Substitutions in a minibinder against a DNL-type domain-containing protein

The target comes from a eukaryotic DNL-type domain-containing protein: MVKHKDYKKSDLVSILSSNVSKERNRAVKLLKKFEPLPRKHLDSKFDPKSAVVHKYSSLKAFMCWRCDKVKQTNVKVHWDTSEGLKVICISCHGNLLAMKEVEKVRKENNTNKEIVKNLSNM

The starting binder has 64 residues: SIFDFEMDFNNSDEEYEEVKEELEELIKDPDISREERIFYTYMLKILILAHSDEEGEYPPNFDL

The site centers on a helical stretch of the target, from I90 to R106, which the binder's second helix lies against. The binder's N-terminal loop reaches target R39, K69 and K71, and its C-terminal loop runs beside target strand residues V53 and K55. All structures and changes in binding here are computed, not measured. Each mutant is compared with the baseline, the best design up to that point.

1. What do F3→Y, E6→D and S52→E do together? Binder F3 lies against target A98, M99 and V102, E6 pairs with target K69 and K71, and S52 hydrogen-bonds to target K55. Predicted binding is reduced, and the start remains the baseline. In a shifted pose, Y3 meets target M99 and R106, D6 keeps only the K69 salt bridge while gaining a hydrogen bond to target S91, and E52 has no steady partner. Lost nonpolar contact and backbone hydrogen bonds may outweigh the gains.

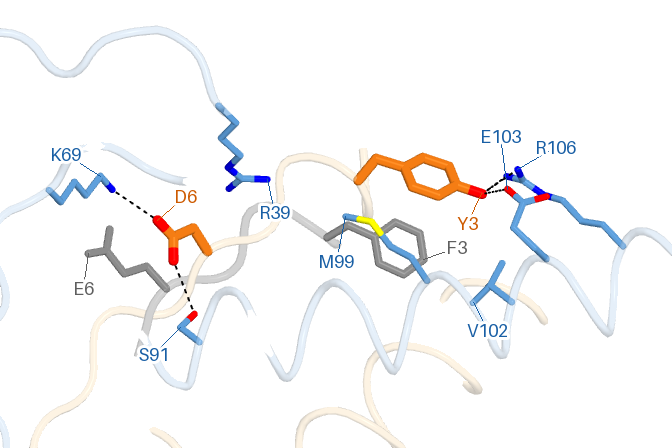
F3→Y and E6→D near target K69, S91, M99 and R106, with old side chains gray, new ones orange and target residues blue. Only one of the repeated predictions is pictured each time, with dashes for its possible hydrogen bonds; the description keeps to bonds found in a majority of the models.

2. How does the binder take F9→N with P59→I? Its F9 rests on target I90 and S91, while P59 grazes target A51. Predicted binding is essentially unchanged, so neither is kept. N9 only brushes target T73, but I59 settles against target V52, and binder F39 gains contact with target M99 and V102. The gains and losses plausibly cancel.

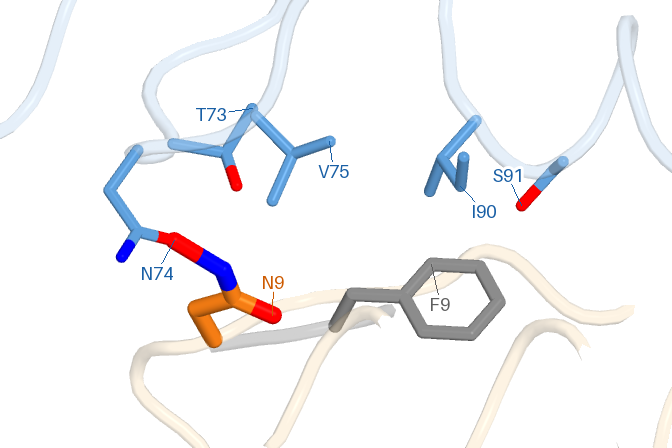
F9→N near target T73, I90 and S91.

3. What follows from H51→Y and P60→Q? Binder H51 scarcely reaches target K55, and P60 sits against target S50. The mutant is predicted to bind about as tightly as the baseline, which stands. Y51 stays peripheral, and Q60 meets target P48 and H93 as the binder moves. New N-terminal contacts may offset lost salt bridges to target R39, K69 and K71.

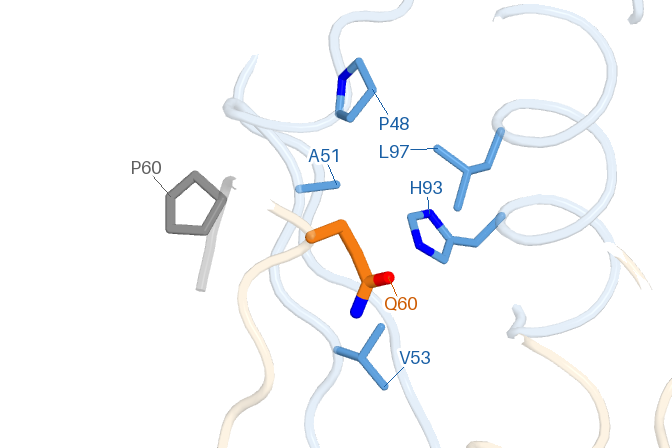
P60→Q near target P48 and H93, with the old binder overlaid on the new pose.

4. What about Y58→E with N61→W? Binder Y58 lies against target V53 and K55 and bonds to V53 backbone to backbone; N61 grazes target K49. This mutant is expected to be a far weaker binder and is dropped. It cannot be placed reliably, so its contacts are unknown. Putting a charge where an aromatic ring covers valine is a possible cause, though W61 could also contribute.

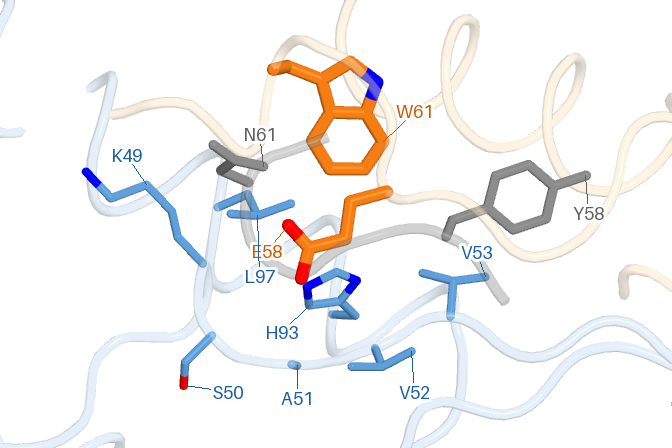
Y58→E and N61→W near target K49, V53 and H93.

5. Do the conservative substitutions D4→E and I46→V matter? Binder D4 forms a salt bridge with target R39, and I46, in the second helix, contacts target I90 and G94. Predicted binding is improved, and both enter the baseline. E4 pairs with target R39 and R66 and touches N95 and M99, while V46 retains target I90. Glutamate's extra reach probably helps, although the two substitutions are not tested separately.

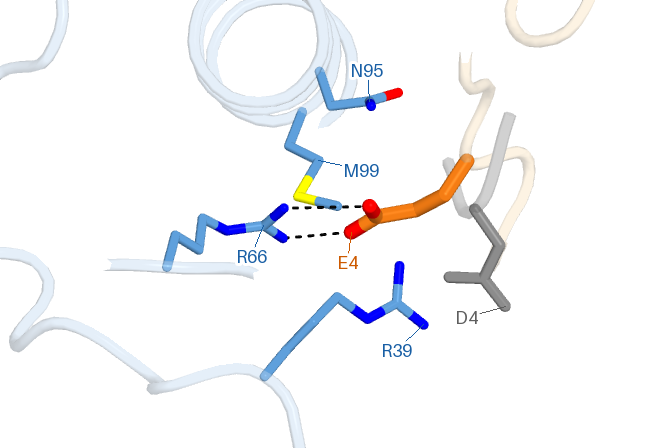
D4→E among target R39, R66, N95 and M99.

6. What happens with F5→H and Y58→G? Binder F5 now rests on target G94 and N95, and Y58 on target V53 and K55. The pair is predicted to destabilize the complex greatly and is set aside. H5 and G58 keep their backbone hydrogen bonds but lose the packing, and binder E4 lets go of target R66. Backbone bonds alone seem insufficient at these loop positions.

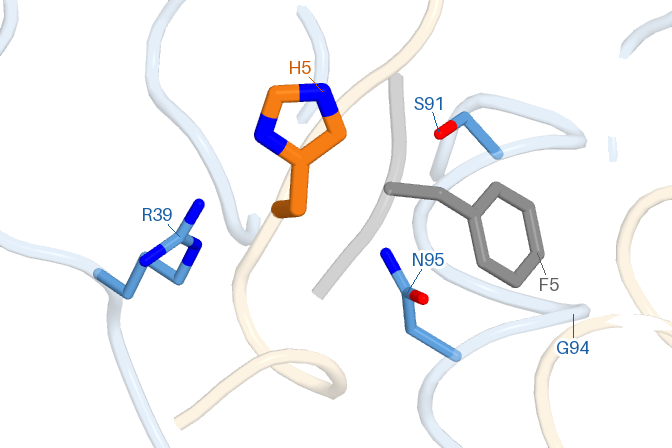
F5→H beside target G94 and N95.

7. How do E6→D and S52→E fare alongside L49→W? Binder E6 pairs with target K69, S52 hydrogen-bonds to target K55, and helix residue L49 touches target V53 and K55. The mutant is predicted to bind more tightly and becomes the baseline. W49 keeps leucine's contacts and adds target V75, D6 holds its salt bridge, and E52 lacks a steady partner. Since the other two substitutions also occur in mutant 1, the broad indole ring is the likeliest source of the gain, though the backgrounds differ.

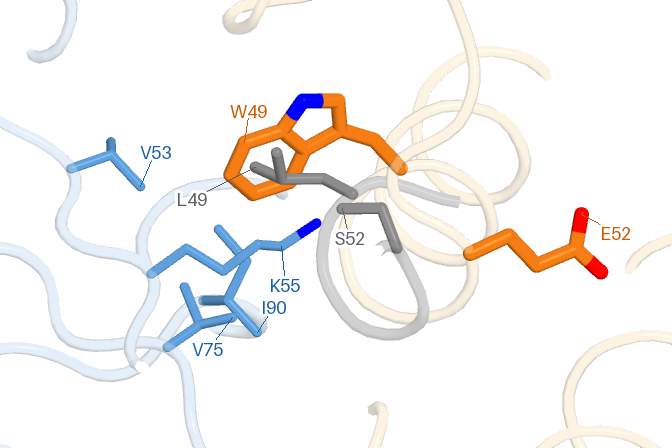
L49→W and S52→E near target V53, K55 and V75.

8. What is the effect of N11→L with D53→G? Binder N11 touches target L59, and D53 forms a salt bridge with target K55. Predicted binding is sharply reduced, and the baseline stays. L11 finds no lasting contact, G53 offers only a backbone hydrogen bond to target K55, and binder F3 leaves target M99 and V102 as the pose shifts. The missing charge and a floppier loop may both contribute.

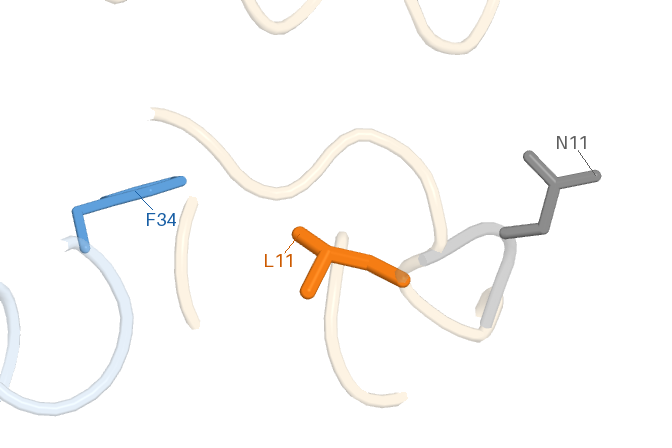
N11→L with target F34, the old binder overlaid on the new pose.

9. What comes of E4→D, W49→Y and D53→S? Binder E4 bridges target R39 and R66, W49 covers target V53, K55 and V75, and D53 pairs with that same lysine. A weaker binder is expected, so none is carried forward. D4 misses R66, Y49 only skims V53, and S53 trades the salt bridge for a backbone hydrogen bond. Each new side chain is smaller, which suggests a loss of reach.

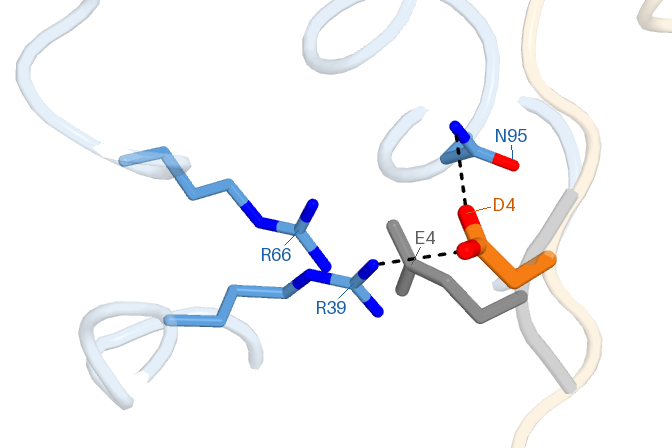
E4→D near target R39, R66 and N95.

10. Does M43→L with F62→Q make a difference? Binder M43, in the second helix, sits on target G94, N95 and A98, while F62 hardly meets target E101. The substitutions are predicted to stabilize the complex and join the baseline. L43 keeps the same partners, and Q62 now rests against E101. A polar amide may suit that acidic neighbor, and leucine is less flexible than methionine, but the contacts explain little of the gain.

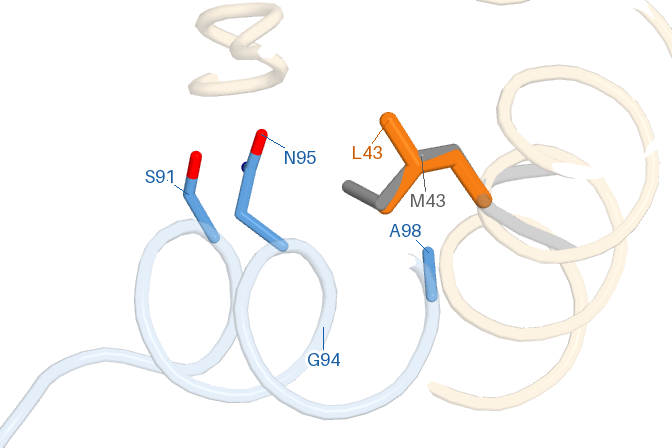
M43→L against target G94, N95 and A98.

11. What if the binder carries F3→D and E52→R? Its F3 covers target M99 and V102, and E52 now makes a backbone hydrogen bond with target K55. This mutant is predicted to bind far more weakly and is not kept. The pose changes, with D3 turning to target R39 and R66, binder E4 losing R66, and R52 merely brushing K55. Aspartate probably abandons the nonpolar patch only to compete with its neighbor.

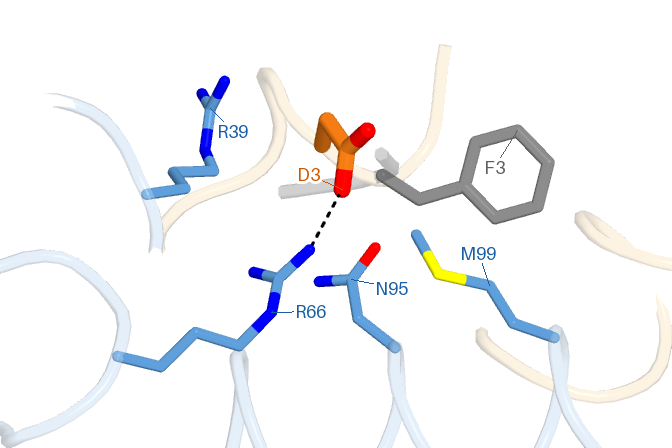
F3→D near target R39, R66, N95 and M99, with the old binder overlaid on the new pose.

12. How do F39→I and Q62→R compare with the baseline? Binder helix residue F39 spans target A98, M99 and V102, and Q62 touches target E101. Predicted binding is greatly reduced, so both are dropped. In the altered pose I39 contacts target N95 and A98, R62 has no stable partner, and binder F3 also leaves M99 and V102. Uncovering those nonpolar target residues is a likely cost.

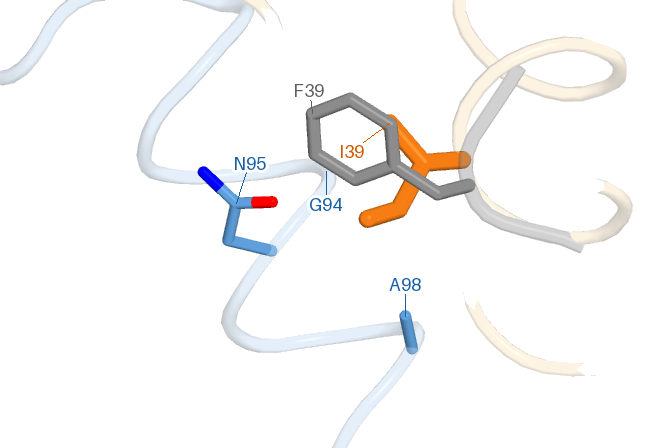
F39→I near target G94, N95 and A98, with the old binder overlaid on the new pose.

13. What results from N11→L, R34→F and Y42→D? Binder N11 contacts target L59, R34 skims target V105 and N109, and Y42 lies across target L97, A98 and E101. The mutant is expected to be a much weaker binder, leaving the baseline in place. No dependable pose emerges to explain why. Aspartate at 42 would remove a ring from the helix face and might repel target E101, but its share is unknown.

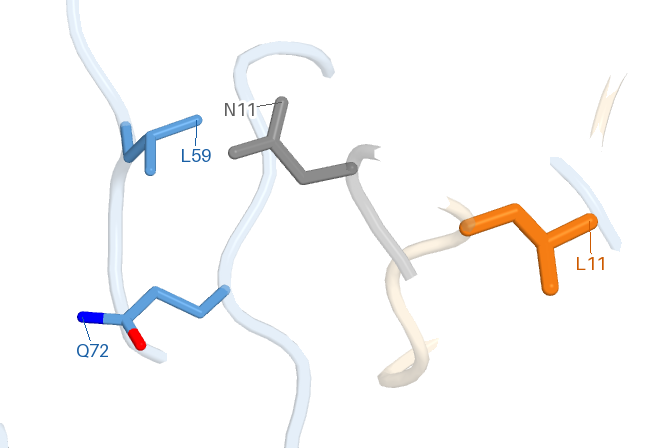
N11→L near target L59 and Q72, with the mutant overlaid on the baseline's pose.

14. Where do E4→D and A50→V lead? Binder E4 pairs with target R39 and R66, and A50, late in the second helix, sits against target I90. They are predicted to destabilize the complex severely and are discarded. The binder shifts, with D4 only grazing target K69 and V50 meeting target K55 and V75. Valine may be too bulky for alanine's place, compounding the lost salt bridges.

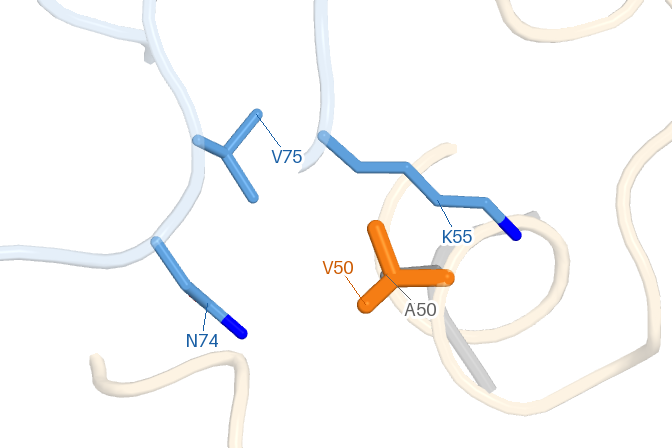
A50→V near target K55, N74 and V75, with the old binder overlaid on the new pose.

15. And E4→D combined with Q62→R? Binder E4 holds target R39 and R66, while Q62 lies against target E101. The mutant is predicted to bind much more weakly, and the baseline holds. After a change of pose, D4 and R62 make only glancing contact with target K69 and K49, respectively. Arginine forms no salt bridge with E101, and disturbing both terminal loops may unseat the binder.

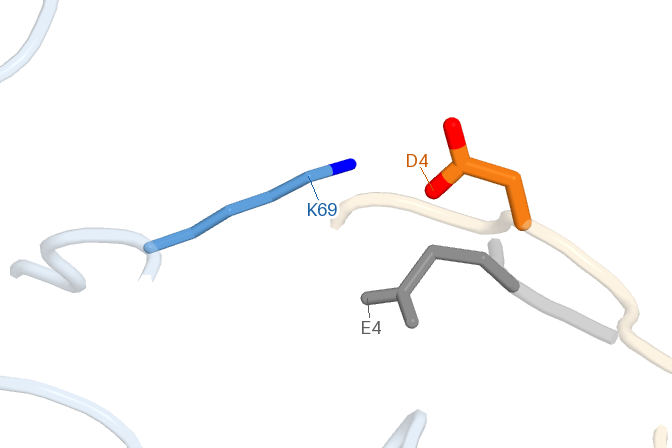
E4→D near target K69, with the old binder overlaid on the new pose.

16. What do N11→L, F39→M and A50→P bring? Binder N11 touches target L59, F39 covers target A98, M99 and V102, and A50 meets target I90. Predicted binding is reduced by a wide margin, and none is kept. L11 and M39 lack steady partners, while P50 lands by target N74 and V75 in a shifted pose. Proline may distort the helix, adding to the loss of aromatic packing.

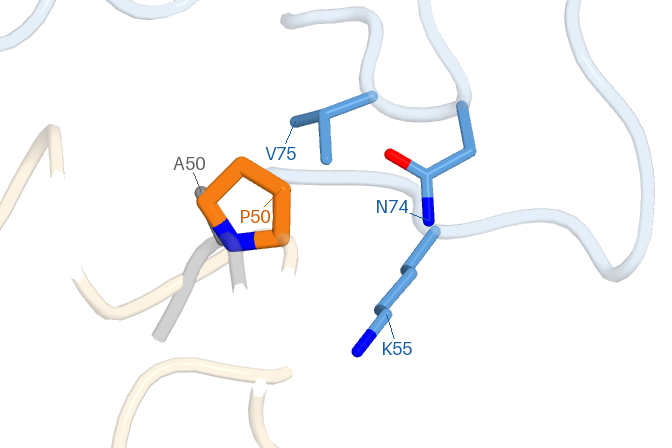
A50→P near target K55, N74 and V75, with the old binder overlaid on the new pose.

The best design overall is mutant 10: SIFEFDMDFNNSDEEYEEVKEELEELIKDPDISREERIFYTYLLKVLIWAHEDEEGEYPPNQDL

It carries D4→E, E6→D, M43→L, I46→V, L49→W, S52→E and F62→Q. It is predicted to bind far more tightly than the start, and its interface is modelled with confidence.

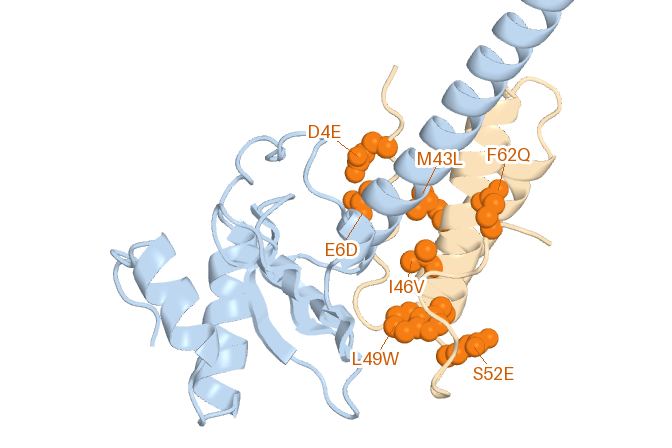
The final complex, with the target pale blue, the binder pale orange and side chains that differ from the start as orange spheres.

The predictions favor a largely nonpolar binder face along the target's I90 to V102 stretch: aromatic F39 and Y42, aliphatic L43 and V46, and a small A50, flanked by loop aromatics F3 and Y58. They also favor a large ring at binder position 49, where tryptophan spans target V53, K55 and V75.

Around this core, the favored binder meets the target's basic residues with acids: E4 reaches R39 and R66, while D6, D8 and E35 pair with K69, K71 and R106, respectively. A neutral Q62 sits beside target E101. The predictions argue against shortening binder E4, putting acids at 3, 42 or 58, removing the ring at 39 or 58, and using leucine at 11, valine or proline at 50, or arginine at 62. Each of these cautions is an inference, since every mutant combines substitutions.